The target was an ADP-ribosyltransferase from Kurthia.

Target sequence: MKKQLIAFATICSLCIPQTTAYATTTLEQQNAAYNKLSVTNKSISVDVVDKKSLDVLRSFTLKANRVVEIKKDIPKLSGKQIIIKKKTQPTGTIFVTQEKKYTYSNKTKSMPAAQRNRFDRFEKKWNKTLTTNQRKSLKDYTRSGYVDINRTLRGLQPTSPKIDNRIKAIDHALLKFKSPYDFTVWRGTELKNFKYGLKNGKLAIGASYSDKGYLSTSLVRAGTIGFGYDALIRIQTPAGNYGAPVYKLSPYENEEEYLLKRGTKFVVTGIKKEKHRTVITINTIPTP

Starting minibinder: MFEELNKKIMENPDIFQEMSKQIFLLKDKGTGSQAELERLAAKLGDMSVIDQMKKYMDFLAFK

Predicted starting complex, target first:
């Protein structure tokens, strides 16, 4: 039996590192499900290669701060299995995100009943797996504990044994839940604060984003009421991403809180300016 | 601490979304309207929600 293409050796293509390799770095994408390409700092010349024949189907330049949607921007390639090869030694990193239909873009006042029933079932199973300390630490986080925990994680205050214990417990609890399918969560924040998670504070399509703290989000857009106004973050989370529905542990039912694991990496894939608000779409970069 | 306010938010999300906007615009941009805040609170029959909402938004700042 012929060995499968070395694509599994480059499986980290779902989580492209920020660093660039020397000379002949090749970035491989196995299928049409990976249809968004972006770069952060510098334009990169790429070849789109048919995975089966190895023929170069198209060459183009990924312009800095652009997202190329292979199916929309190169429609004749839709449905093909392809490999994306760099032709140059860029200083930037290519982020590859899977464009998926995200099941709940919840612009409503509350979760639709079908969504609520699914999340309640998944939450019940997950909650049963929590130790007493894990459950206590999550309850503390959702009430007031996020203040000291996130300040510590974001480098704004020193840690303590108590804070370290809570962080370890929350990390372990969130590793026990993986997103069951592709869905959208929402985060209200101030644009100034969002920019701290951007390299050099620059908001642009293709920019990388991460927060060292836990990202509190809502399963519904209305759950962002009361969090900062001038930035609304639309977060696309694929199936398998770590986080957990913590809303049953929280006393604040209106938030319908979903807590993302700290250190999750994202790429900015959309920016829409409104009169008093910027709506920013970020896509999760899958982690190993 | 904010459980009763959260219930009101769930019952009246459009009113509280507009209150959140005006509180932010008054604080951050100087372009908000105190009169609009008071009109929104009057719709709820409770003027104290303005100060409750300001406190809640401050409480959430690190979440």
């Amino acid at each position: 039996m012929k060995k499968q293409l070395i694509a599994f050796a480059t499986i980290c293509s779902l989580c492209i590192p920020q660093t660039t390799a020397y000379a002949t770095t090749t970035l491989e994408q196995q299928n049409a499900a990976y249809n968004k390409l972006s770069v952060t700092n510098k334009s990169i010349s790429v070849d789109v290669v048919d995975k089966k024949s190895l023929d170069v189907l198209r060459s183009f330049t990924l312009k800095a701060n652009r997202v190329v949607e292979i199916k929309k921007d190169i429609p004749k390639l839709s449905g093909k299995q392809i490999i994306i090869k760099k032709k140059t030694q860029p200083t930037g990193t290519i982020f590859v995100t899977q464009e998926k239909k995200y099941t709940y873009s919840n612009k409503t006042k509350s979760m639709p009943a079908a969504q609520r029933n699914r999340f309640d079932r998944f939450e019940k199973k997950w909650n049963k797996t929590l130790t007493t300390n894990q459950r206590k630490s999550l309850k503390d986080y959702t009430r007031s504990g996020y203040v000291d925990i996130n300040r510590t994680l974001r480098g704004l205050q020193p840690t303590s044994p108590k804070i370290d214990n809570r962080i370890k417990a929350i990390d372990h609890a969130l590793l026990k839940f993986k997103s069951p399918y592709d869905f959208t969560v929402w985060r209200g924040t101030e644009l100034k604060n969002f920019k701290y998670g951007l390299k050099n504070g620059k908001l642009a399509i293709g920019a990388s984003y991460s927060d060292k703290g836990y990202l509190s989000t809502s399963l519904v857009r209305a759950g962002t009421i009361g969090f900062g106004y001038d930035a609304l973050i639309r977060i696309q989370t694929p199936a398998g991403n770590y986080g957990a529905p913590v809303y049953k542990l929280s006393p604040y039912e209106n938030e319908e809180e979903y807590l993302l694991k700290r250190g999750t990496k994202f790429v900015v894939t959309g920016i829409k300016k409104e009169k008093h608000r910027t709506v920013i779409t970020i896509n999760t970069i899958p982690t190993p | 601490m904010f459980e009763e306010l959260n219930k009101k938010i769930m019952e009246n999300p459009d009113i509280f979304q507009e209150m959140s906007k005006q509180i932010f615009l008054l604080k951050d941009k100087g372009t908000g309207s105190q009169a609009e805040l008071e009109r929104l609170a009057a719709k709820l029959g409770d003027m104290s929600v303005i100060d409750q909402m300001k406190k809640y938004m401050d409480f959430l700042a690190f979440k």

All structures and binding effects described here were predicted by computation, and none was measured.

Step 1 made the binder edits F2N, M10W and F24Y, and predicted affinity decreased. In the starting design, F2 had rested against target Y252, M10 in helix 1 against target E253 and N254, and F24 in helix 2 against target E190, Y229 and D230. The variant could not be placed reliably on the target, so there were no new contacts to show which edit was responsible. The starting design remained the parent sequence.

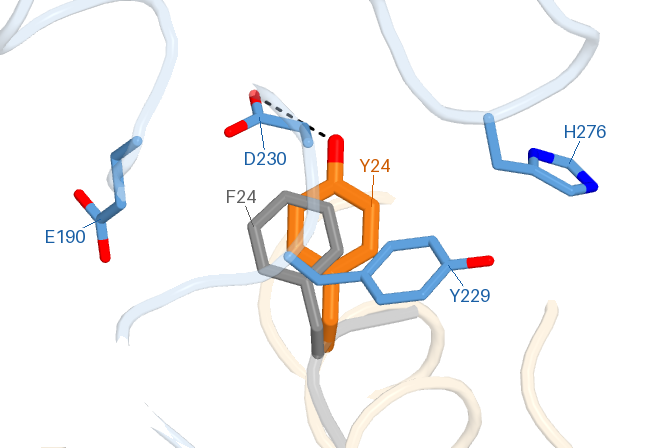
F24Y beside target E190, Y229, D230 and H276, with the old side chain in gray, the new one in orange and the target's residues in blue. In every panel, a dashed line is a polar contact in that particular model; a bond that most other predictions lack is treated as absent in the text.

With F62E and K63Q in step 2, the binder was predicted to bind much more weakly. In the parent's C-terminal tail, F62 had lain against target Y146, V147 and R151, while K63 had formed salt bridges with target E255 and E257 and a hydrogen bond to the backbone of target T142. Neutral glutamine cannot make those salt bridges, a plausible cost, although the variant's binding mode was uncertain and the two edits could not be separated.

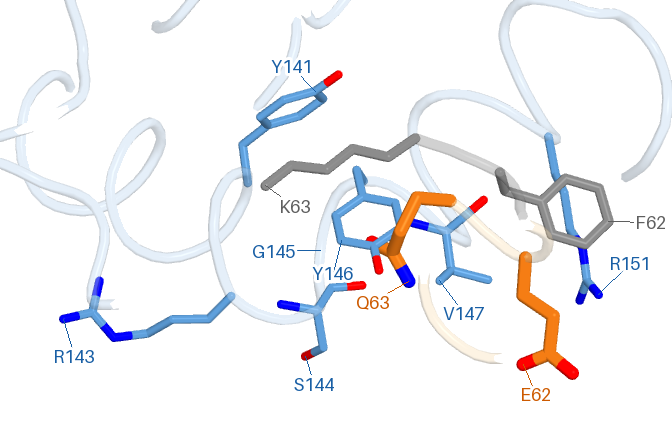
K63Q and F62E overlaid on the parent's pose, near target Y141, R143, S144, G145, Y146, V147 and R151.

Step 3 combined F24V, L60Q and F62Y, and predicted affinity decreased sharply. Valine removed the ring that had met target Y229, glutamine put a polar group where L60 in helix 4 had touched target G226 and F227, and tyrosine added a hydroxyl to the tail. Any of these could have hurt, and no dependable complex emerged to tell them apart.

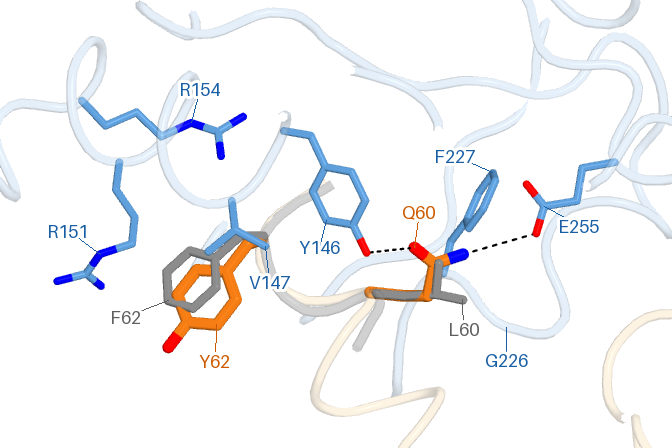
F62Y and L60Q with target Y146, V147, R151, R154, G226, F227 and E255.

M1I, M10R and K63S followed in step 4, with a large decrease in predicted affinity. M1 had only grazed target Y252, whereas M10 and K63 had been well engaged. Serine lacks both lysine's charge and the long chain that had run along target Y146, S216 and F227. That made K63S a reasonable suspect, but the variant's position was unresolved and the other edits may have contributed.

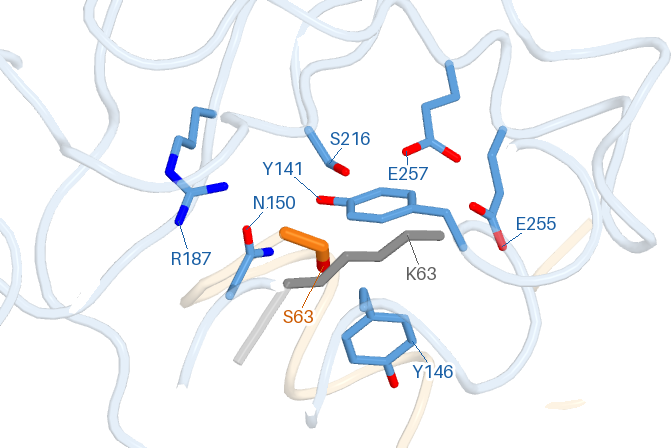
K63S among target Y141, Y146, N150, R187, S216, E255 and E257.

Step 5 introduced E18K, Y56F and L60R, and the binder was predicted to bind much more tightly. Like the leucine before it, R60 touched target F227, but it also reached target Y252 and formed a salt bridge with target E255. F56 stayed against target G226 while giving up the tyrosine's hydrogen bond to E255, and position 18 had no lasting target contact before or after.

Elsewhere, binder N6 gained a hydrogen bond to target E255, M10 traded target E253 for A222 and G223, and F24 lost touch with target E190. Arginine seemed well suited to a site with aromatic rings beside an acid, though its contribution was not isolated. All three edits were carried into the new parent sequence.

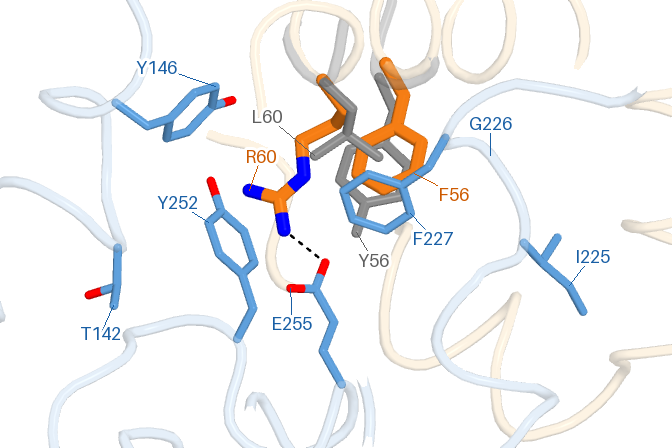
L60R and Y56F with target T142, Y146, I225, G226, F227, Y252 and E255.

In step 6, M53V alone decreased predicted affinity. M53 in helix 4 had just brushed target I225 and G226, and valine made no persistent contact. Binder I9 also lost target I225, and M10 lost target A222. The long methionine may have supported the surrounding packing in a way that a short, β-branched residue could not.

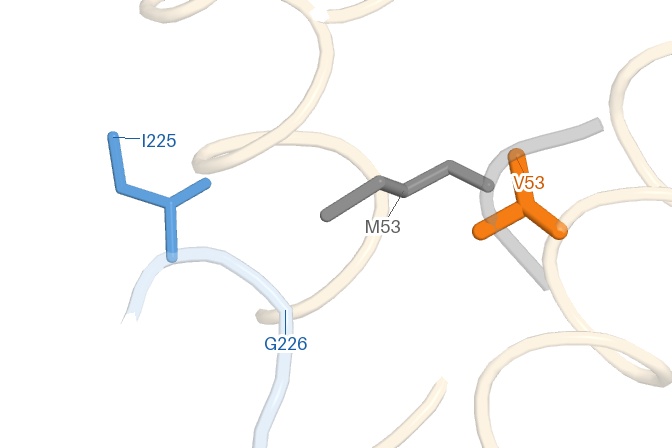
M53V next to target I225 and G226.

Step 7 paired I9M with R60M, and the variant was predicted to bind far more weakly. I9 had sat against target I225, and R60 had paired with target E255. Methionine at position 60 kept a long side chain but removed the charge, so the result was consistent with that salt bridge mattering. Without a trustworthy model of the complex, a cost from I9M was also possible.

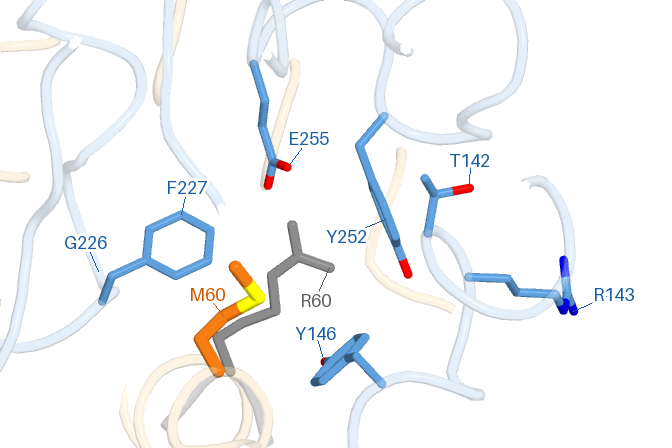
R60M overlaid on the parent's pose, with target T142, R143, Y146, G226, F227, Y252 and E255.

After E11D and K21Y in step 8, predicted affinity decreased greatly. K21 had lain against target Y229 and H276, whereas tyrosine kept only H276, to which it also hydrogen-bonded. D11 made a backbone hydrogen bond to target K109, which E11 had scarcely reached. Meanwhile, binder Q17 lost target Y229 and L25 lost target H276, suggesting that the new hydrogen bonds did not repay poorer packing along helix 2.

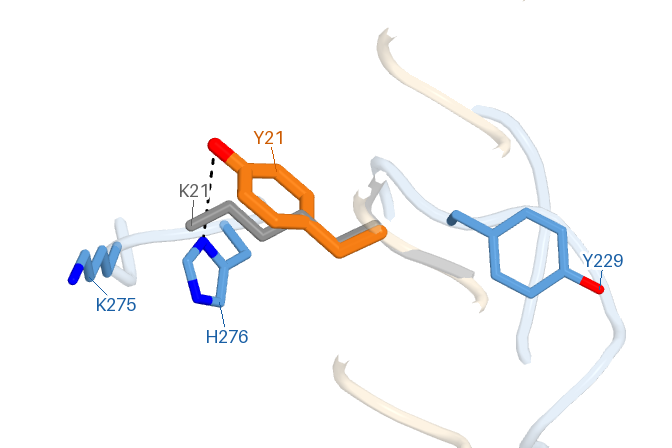
K21Y beside target Y229, K275 and H276.

Step 9 tried F2W and F24K, and the binder was predicted to bind much more weakly. W2 rested on target Y252 as F2 had. K24 formed salt bridges with target E190 and D230 but gave up the ring's contact with target Y229, and binder Q17 and L25 lost contacts too. Exposed salt bridges often gain little over interactions with water, so aromatic packing may have been worth more here, though a cost from F2W was not excluded.

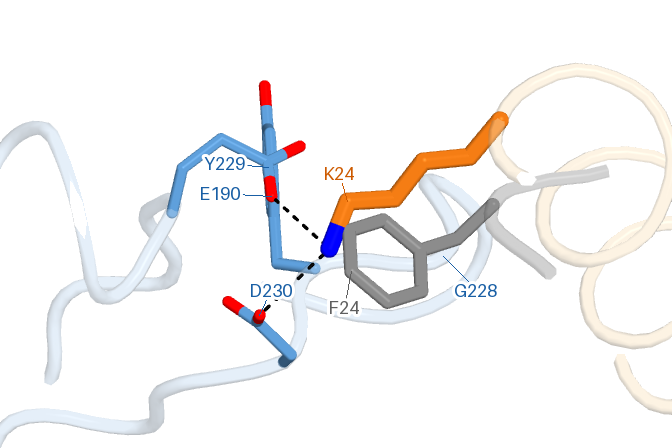
F24K with target E190, G228, Y229 and D230.

The single edit D28N in step 10 increased predicted affinity. D28 in helix 2 had held a negative charge close to target E190. Asparagine, similar in size but neutral, only skimmed that residue, and binder F24 regained its own contact with it. Relief of charge repulsion was the likely reason, and D28N joined the parent sequence.

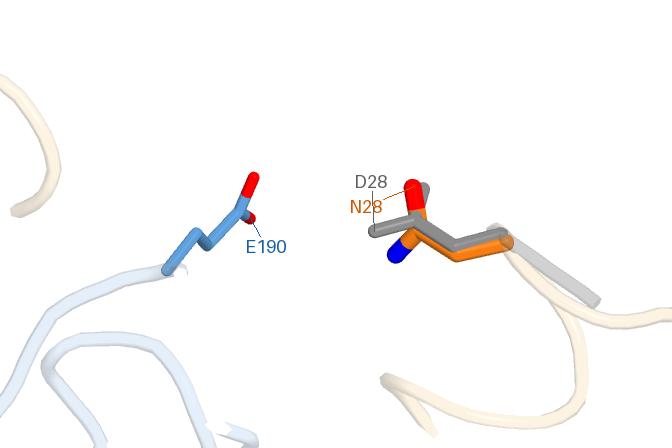
D28N next to target E190.

Step 11 made the edit M53T, which brought a large decrease in predicted affinity. Threonine lost methionine's light touch on target I225 and G226. Binder M10 came away from target A222 and G223, and P13 from target K109, although K63 gained a hydrogen bond to the backbone of target T142. Threonine and valine are both shorter and poorer helix formers than methionine, so M53 may have mattered mainly for the binder's own shape.

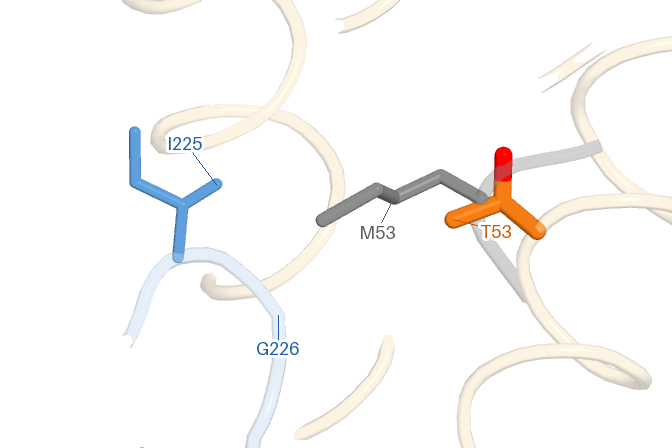
M53T beside target I225 and G226.

With I9Q, E11Y and P13L in step 12, the variant was predicted to bind far more weakly. I9 had made a hydrophobic contact with target I225, while P13 and, marginally, E11 had touched target K109. A polar residue at position 9 or the loss of proline early in helix 2 could have disturbed this region, but the modelled complex was too uncertain to say.

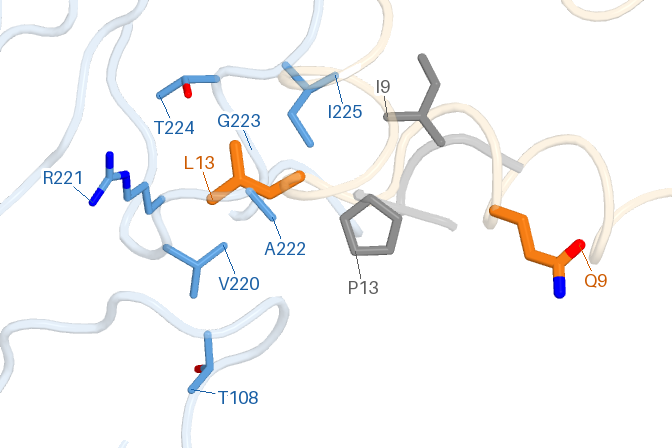
P13L and I9Q overlaid on the parent's pose, near target T108, V220, R221, A222, G223, T224 and I225.

Step 13 brought together F2W, E3M and M57T, and predicted affinity decreased. W2 still met target Y252, and M3 kept the glutamate's contacts with target P251 and Y252. T57 replaced methionine's packing against target G226 with a hydrogen bond to its backbone. Binder F24 lost target E190 and F56 lost target F227, so looser packing was a possible cause, but the contacts singled out no one edit.

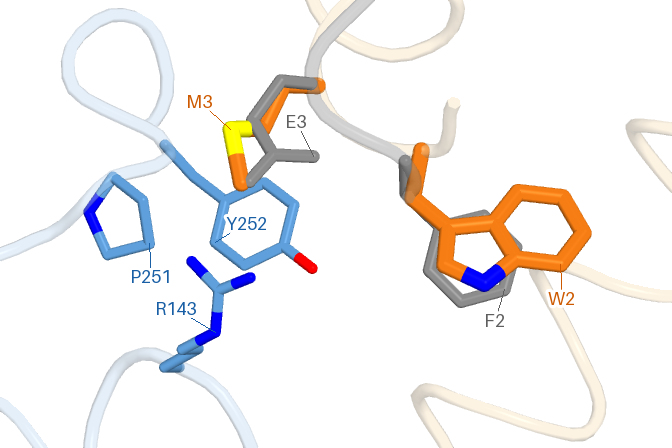
E3M and F2W with target R143, P251 and Y252.

In step 14, N6Q and F62D gave a binder predicted to bind more tightly. D62 gave up the ring's contacts with target Y146 and V147, kept the backbone hydrogen bonds to target N150 and R154, and added a salt bridge with target R151. Q6 stayed on target Y252 and leaned against target E255 instead of hydrogen-bonding to it. Binder M57 also gained a contact with target G228.

An acid beside the target's arginines made chemical sense, though neither edit was tested alone. The similar F62E had fared badly in step 2, perhaps because it came with the loss of K63. N6Q and F62D were both kept.

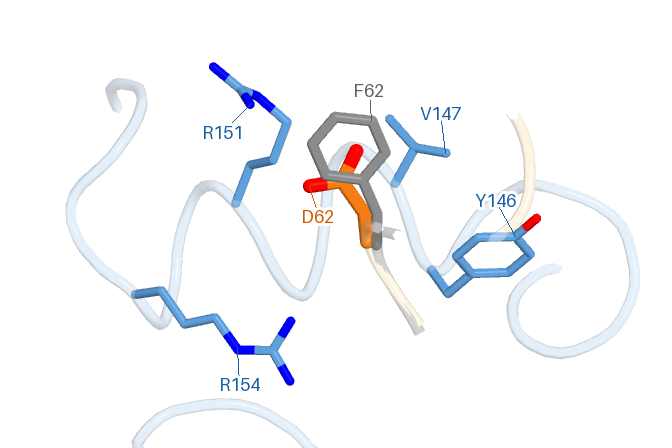
F62D among target Y146, V147, R151 and R154.

The best design overall carried N6Q, E18K, D28N, Y56F, L60R and F62D, and was predicted to bind much more tightly than the starting minibinder.

Final sequence: MFEELQKKIMENPDIFQKMSKQIFLLKNKGTGSQAELERLAAKLGDMSVIDQMKKFMDFRADK

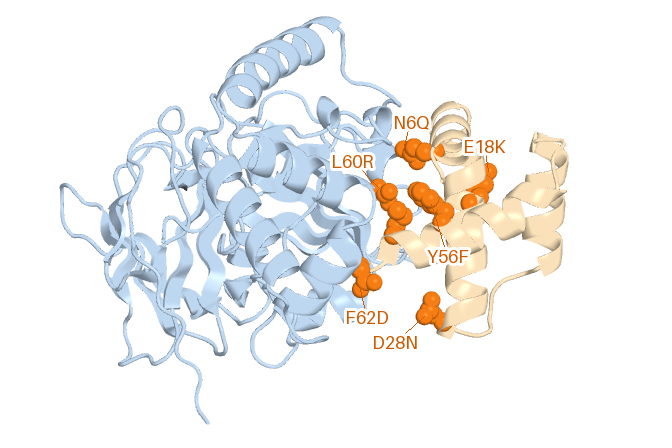
The whole final complex, with the target in pale blue, the binder in pale orange and the side chains that differ from the start as orange spheres.

The predictions favored a binder whose C-terminal end matched the target's charges: arginine at 60 for target E255, lysine at 63 for target E257, and aspartate at 62 for target R151. The two long basic side chains also lay against the target's aromatic rings, and binder F56, M57 and F59 covered target G226 and Y146 nearby. In helix 1, the favored design had hydrophobic I9 and M10 along the target loop from A222 to I225, with Q6 against target Y252. In helix 2, it had K21 and aromatic F24 on target Y229, plus a neutral residue at 28.

The clearest things to avoid, each shown by single edits, were an acid at binder position 28 and a short, β-branched replacement for M53. Combined edits also argued, less directly, against removing the positive charge at 60 or 63 and against trading the packing of helix 2 for extra hydrogen bonds or salt bridges.